An exposed arginine, beside a patch of phenylalanine and valine side chains, marks the binding site on this DUF6265 domain-containing protein from Xanthomonadaceae. The binder is a helical minibinder of 78 residues. All structures and binding outcomes described here are computational predictions, and none comes from an assay.

Target sequence: MPRLQPLAWMLGSWQRTGLPEGDCGYERWHPDGSGFAGVGARLKDGRLVFEERLRLEADSDGVFYVADVAENTHPVRFRLVAQAGHRAIFENPEHDFPKRIAYRLDGDVLEVSTSGNGREVVFRFRRSSAATLDRGD

Starting binder: MSKIEEIKKVAKELEKLLKEVSEELYKDFKEFYEAFIEEGEKISFLREYYLYEKYPKEVSDEILDLMKKFVKLVQELQ

Co-folded model of the target and the binder:
Amino acid sequence: MPRLQPLAWMLGSWQRTGLPEGDCGYERWHPDGSGFAGVGARLKDGRLVFEERLRLEADSDGVFYVADVAENTHPVRFRLVAQAGHRAIFENPEHDFPKRIAYRLDGDVLEVSTSGNGREVVFRFRRSSAATLDRGD
Amino acid sequence: MSKIEEIKKVAKELEKLLKEVSEELYKDFKEFYEAFIEEGEKISFLREYYLYEKYPKEVSDEILDLMKKFVKLVQELQ
Repeated sequence: MPRLQPLAWMLGSWQRTGLPEGDCGYERWHPDGSGFAGVGARLKDGRLVFEERLRLEADSDGVFYVADVAENTHPVRFRLVAQAGHRAIFENPEHDFPKRIAYRLDGDVLEVSTSGNGREVVFRFRRSSAATLDRGD
Repeated sequence: MSKIEEIKKVAKELEKLLKEVSEELYKDFKEFYEAFIEEGEKISFLREYYLYEKYPKEVSDEILDLMKKFVKLVQELQ
């Protein structure tokens, strides 16, 4: 996976910080074949309120962040448009929101900024030594 | 009931509930809905997630369930 080696810092388990009491969330990435596979989840009082399956893929057209949420009919693809050190920026200008997803690791804090059309949501995580939380299924 | 009629019914119920809890959340949802219904812009699940992440205390389980239903119906039409 030499095309993805510059993104290897994203691998591992990440636990959301700054959530209200009773809420939790996580993101996890692991190598999977020629790419990376991941999952993102948010729970409220033990109830799964959001889940997406994630992939990082490389092909002749570039490196792509692929988000697959059950409510969508098709996965959404974001092209890697910038990468340096522990920063990566993925874009899909044709998507309604987000149009941009930016990952940044600063110390032990992973920050994920999603933005578009003057709106932004920022997620913050710390690396977890434990496996991701059970989704309750 | 047609798919578009079902979407409009769910949207009207959402607007009623959202206006009761937050004028800002109501306006954000209304902007997303009007872009879809009037201009044909696609709506993804990430719009629903954006609203939940921005207004986590205002989005009750009932509202969240209706928001997920709304996006699913729209996705099936798109």

Binder helix 3 lays F45, L46, Y49 and Y50 across a surface that includes target F50, F97, V121 and F123, while its E53 pairs with target R16 and R42. Helix 2 meets the exposed arginine, target R119, and helix 4 reaches target K44, R47 and V49. Each step modifies the current lead, initially this design.

In the K68R variant, predicted recognition of the target is intact. On helix 4, arginine keeps the lysine's hydrogen bond to the backbone of target V49, adds packing there and forms a salt bridge with target E71. These additions bring no evident advantage, and the change is not kept.

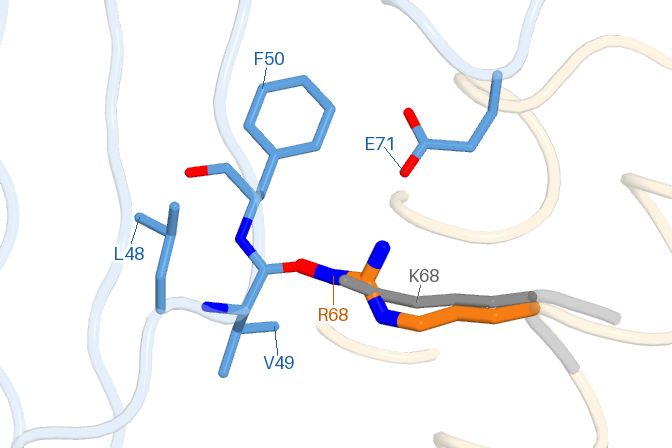
K68R near target L48, V49 and E71, with the old side chain gray, the new one orange and target residues blue. Dashes in these pictures mark polar contacts in a single prediction; only those that persist from model to model count as bonds in the text.

D28Y with P56Q seems to hurt predicted binding badly. D28 on helix 2 pairs with target R119, and loop residue P56 grazes target R42, but the variant cannot be placed reliably. Loss of the charge pair or of proline's rigidity could be responsible.

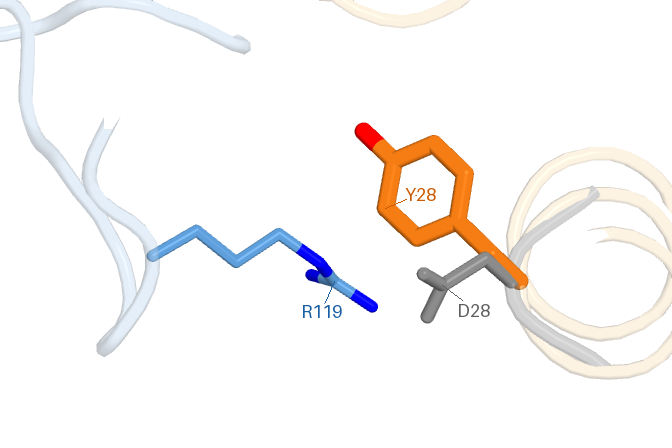
D28Y beside target R119, with the variant laid onto the earlier design's pose.

The predicted effect of L46N on binding, judged against the current lead, is an improvement. Leucine on helix 3 rests against target F50, H95 and P98; asparagine keeps the latter two and hydrogen-bonds to target N72. A small amide plausibly suits this partly polar recess, although contacts also shift elsewhere. L46N is carried forward.

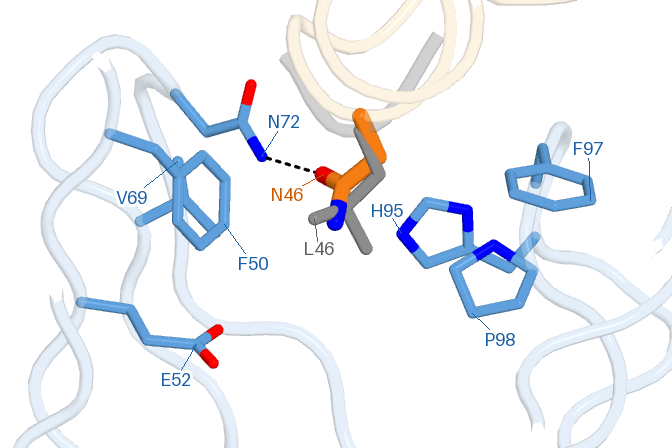
L46N among target F50, N72, H95 and P98.

E53F is predicted to weaken the interaction with the target greatly. The glutamate bridges target R16 and R42 while lying against target V121 and F123. Phenylalanine cannot balance those positive charges, which may explain why no dependable pose emerges.

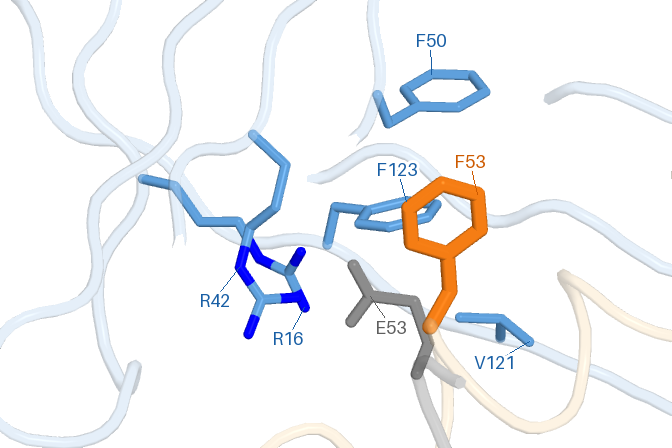
E53F with target R16, R42, V121 and F123.

Computationally, the binder carrying E53A and Q75R binds far less favorably than the current lead. Alanine removes the same carboxylate, and arginine replaces a helix 4 glutamine that hydrogen-bonds to target N72 and T73. The variant's placement is uncertain, and either change could contribute.

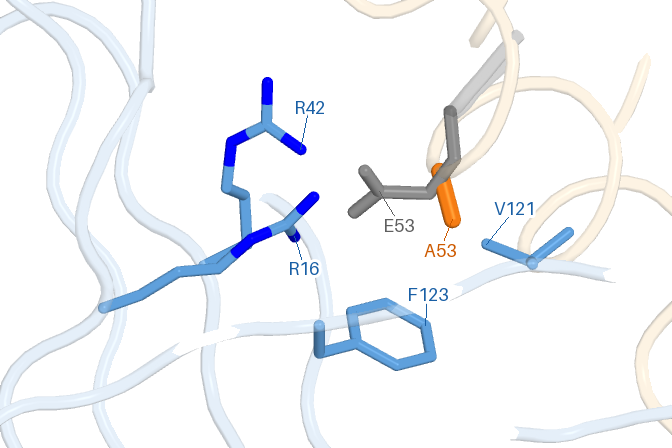
E53A with target R16, R42, V121 and F123.

With Y50P, the binder's modelled hold on the target loosens sharply. The tyrosine lies against target F97, R119 and V121, whereas the variant has no well-defined pose. Proline removes the ring and a backbone hydrogen-bond donor, so it probably distorts helix 3 as well.

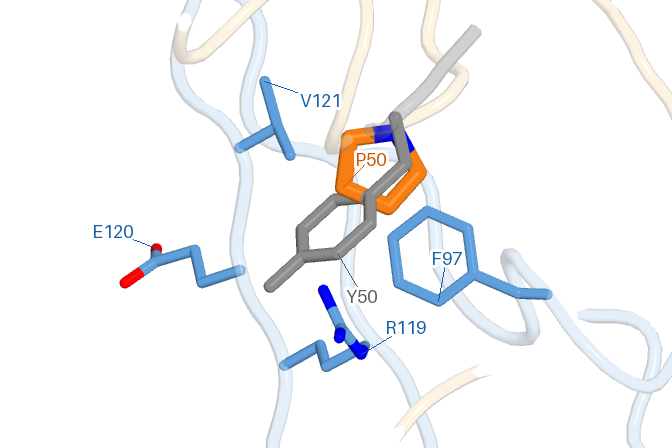
Y50P with target F97, R119 and V121.

In the variant combining Y50A and E53Q, predicted recognition of the target is much poorer. Alanine lacks the ring that covers target F97, and glutamine keeps glutamate's shape without its charge. No reliable complex is obtained, and the two losses cannot be separated.

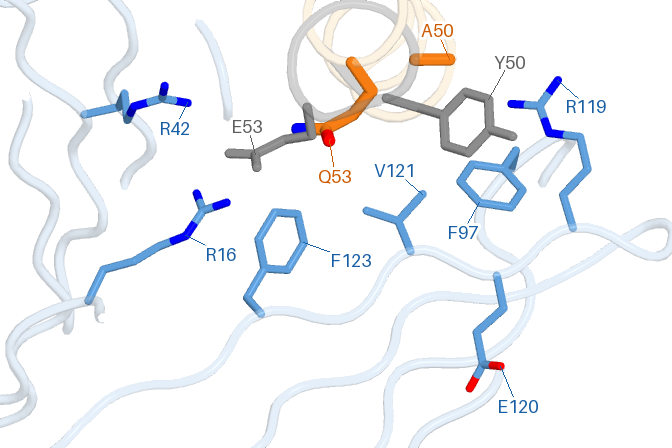
Y50A and E53Q with target R16, R42, F97 and R119.

R47S seems to hurt binding in the model. This helix 3 arginine packs against target D96 and forms a salt bridge with it, while serine makes no lasting target contact, presumably for lack of reach. A hydrogen bond gained between binder S44 and target H95 does not compensate.

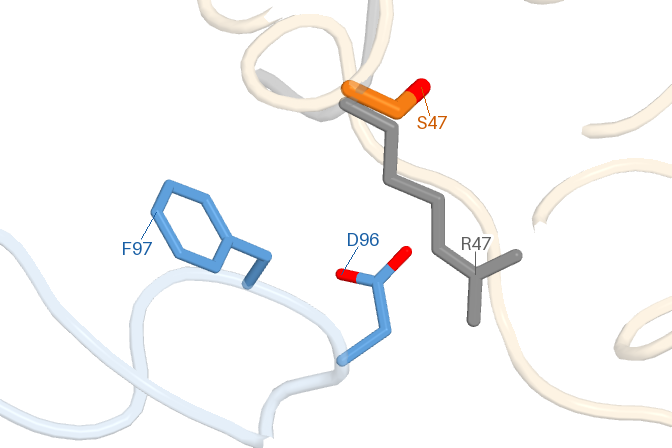
R47S beside target D96 and F97.

The computed effect of Y50R with V59F is a reduction in binding. Arginine still lies on target F97 and V121 but exchanges target R119 for F123, perhaps avoiding a like charge. In the loop, binder position 59 loses its backbone hydrogen bond to target K44, and binder F45 also loses target E71 and N72. Neither change is isolated.

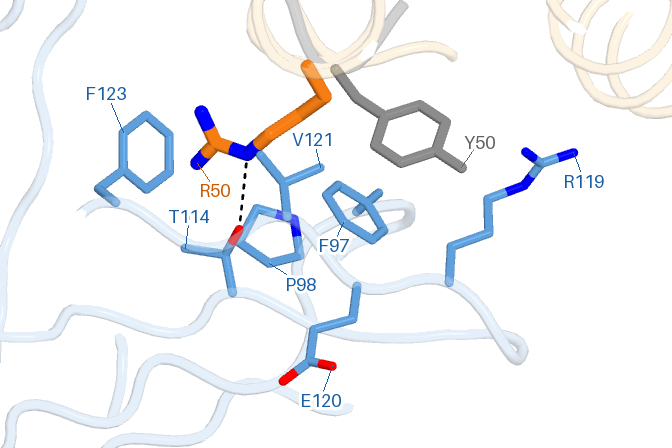
Y50R among target F97, R119, V121 and F123.

Together, K42P and D61N are expected to strengthen the interaction with the target. Binder loop position 42 only brushes target D96 before and after. On helix 4, asparagine gives up the aspartate's salt bridge with target R47. The contacts do not explain the gain, though proline may stiffen the loop. Both changes join the current lead.

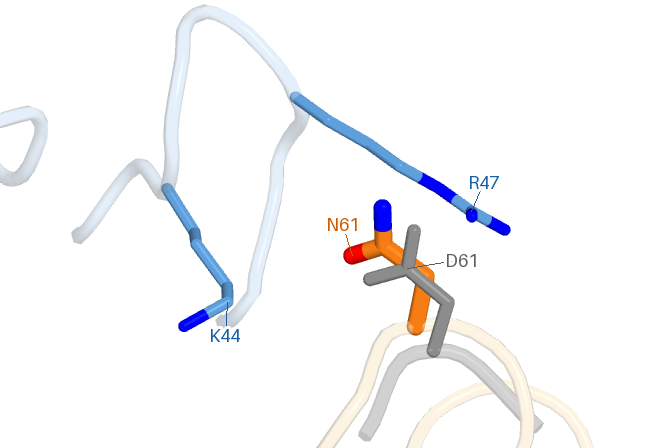
D61N beside target K44 and R47.

Computationally, the binder carrying E53D and Q75Y compares very unfavorably with the current lead. Aspartate keeps the salt bridges to target R16 and R42 but loses target V121. Tyrosine contacts target N72 and T73 without the glutamine's hydrogen bond to the former. Binder F45 also loses target F50, V69 and N72, suggesting that the shorter acid, the larger ring or both unseat helix 3.

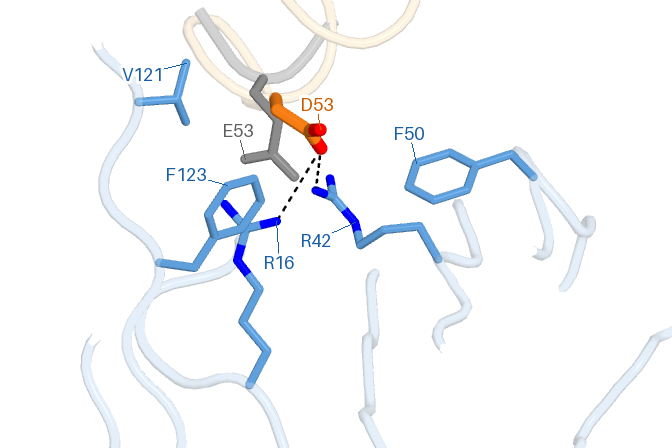
E53D with target R16, R42, V121 and F123.

With Y52H, the predicted hold on the target loosens greatly. This helix 3 tyrosine hydrogen-bonds to target D23 and nestles against target R42, K44 and V49. The variant cannot be positioned with confidence; histidine may be too short to serve both roles.

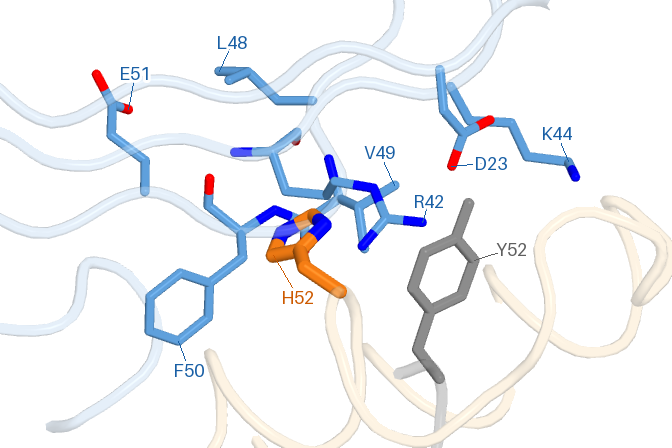
Y52H, laid onto the earlier design's pose, near target D23, R42, K44 and V49.

In the D28E variant, computed recognition of the target is essentially unchanged. The aspartate has no persistent contact in the current lead, while the longer glutamate reaches target R119. The salt bridge may add little because binder E31 can already pair with that arginine. The change is not kept.

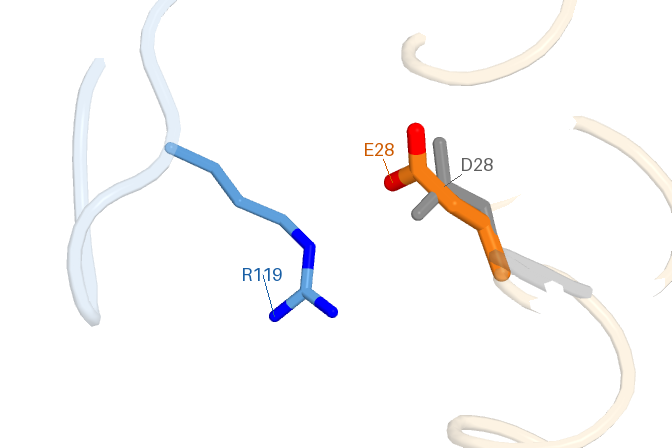
D28E beside target R119.

L25F with E48M seems to help predicted binding greatly. Neither position, on helices 2 and 3 respectively, touches the target consistently before or after. Binder Y50 gains a hydrogen bond to target R119, although binder K54 also brings a like charge near it. Better packing within the binder is one possible explanation, with neither change credited alone. Both are carried forward.

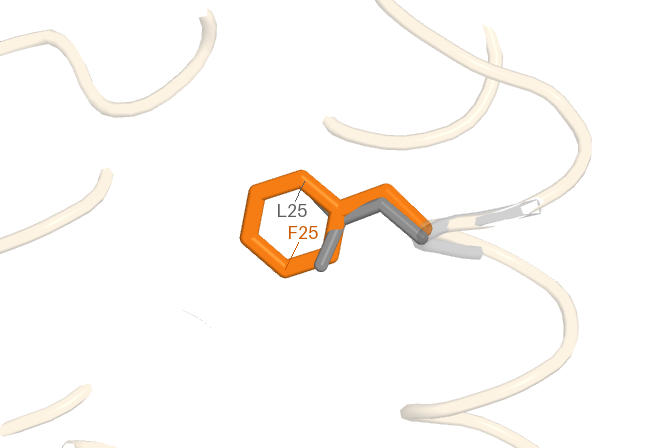
L25F, with no target residue close enough to be drawn.

The predicted effect of P56A with Q75K is a large reduction in binding. Binder loop position 56 stays marginal to the interface. Lysine abandons the glutamine's hydrogen bonds with target T73 for the backbone of target A70 and packing against target E71. The salt bridge from binder D28 to target R119 also disappears. Either the redirected side chain or a looser loop could matter.

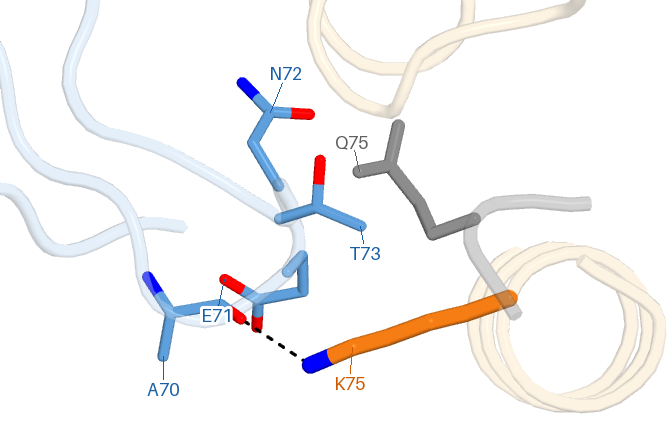
Q75K near target A70, E71, N72 and T73.

D28E with Q75K is modelled to weaken the interaction markedly. Glutamate preserves the salt bridge with target R119, while lysine again leaves target T73 for A70 and E71, and binder N46 loses target P98. Since D28E alone is neutral in an earlier lead, Q75K is the likelier cause.

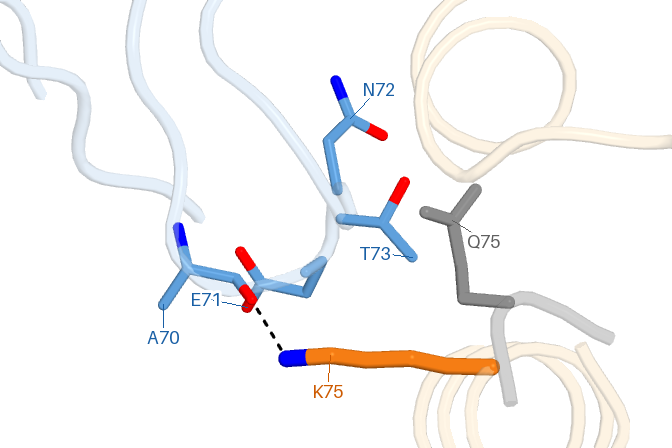
Q75K with target A70, E71, N72 and T73.

Computationally, the binder carrying I43F and R47A binds much less favorably than the current lead. Binder loop position 43 only skims target D96 with either side chain. Alanine gives up most of the arginine's packing against target D96 and F97, and binder D28 and Y50 lose their polar links to target R119. The result echoes R47S, although I43F may contribute.

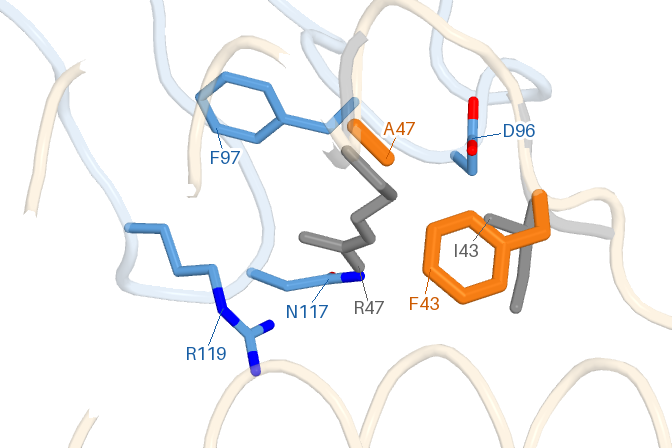
R47A and I43F near target D96, F97, N117 and R119.

The best design carries L25F, K42P, L46N, E48M and D61N. It is predicted to bind far better than the starting design, with a confidently modelled interface.

Final binder: MSKIEEIKKVAKELEKLLKEVSEEFYKDFKEFYEAFIEEGEPISFNRMYYLYEKYPKEVSNEILDLMKKFVKLVQELQ

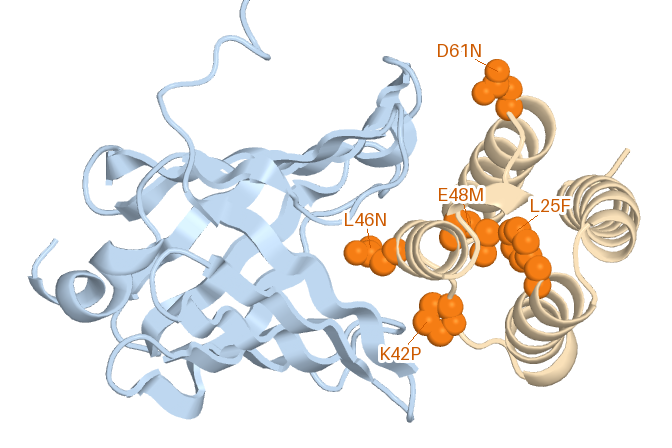
The final complex, with the target pale blue, the binder pale orange and side chains that differ from the start as orange spheres.

The predictions favor a binder that presents aromatic side chains from helix 3: F45 and Y49 against target F50, Y50 against target F97, R119 and V121, and Y52 reaching target D23. They favor glutamate at binder position 53, which both pairs with target R16 and R42 and packs beside them, asparagine at 46 for target N72, and a long arginine at 47 over target D96 and F97. At the edges, the favored design places helix 2 acids near target R119 and glutamine 75 against target T73. F25 with M48, and P42 with N61, help as pairs despite little direct contact.

The predictions disfavor proline at binder position 50, histidine at 52, phenylalanine at 53, a short side chain at 47 and probably lysine at 75. Other replacements at 50 and 53 also fare poorly, though only in combinations. Extra peripheral salt bridges, as from R68 or E28, bring no predicted gain by themselves.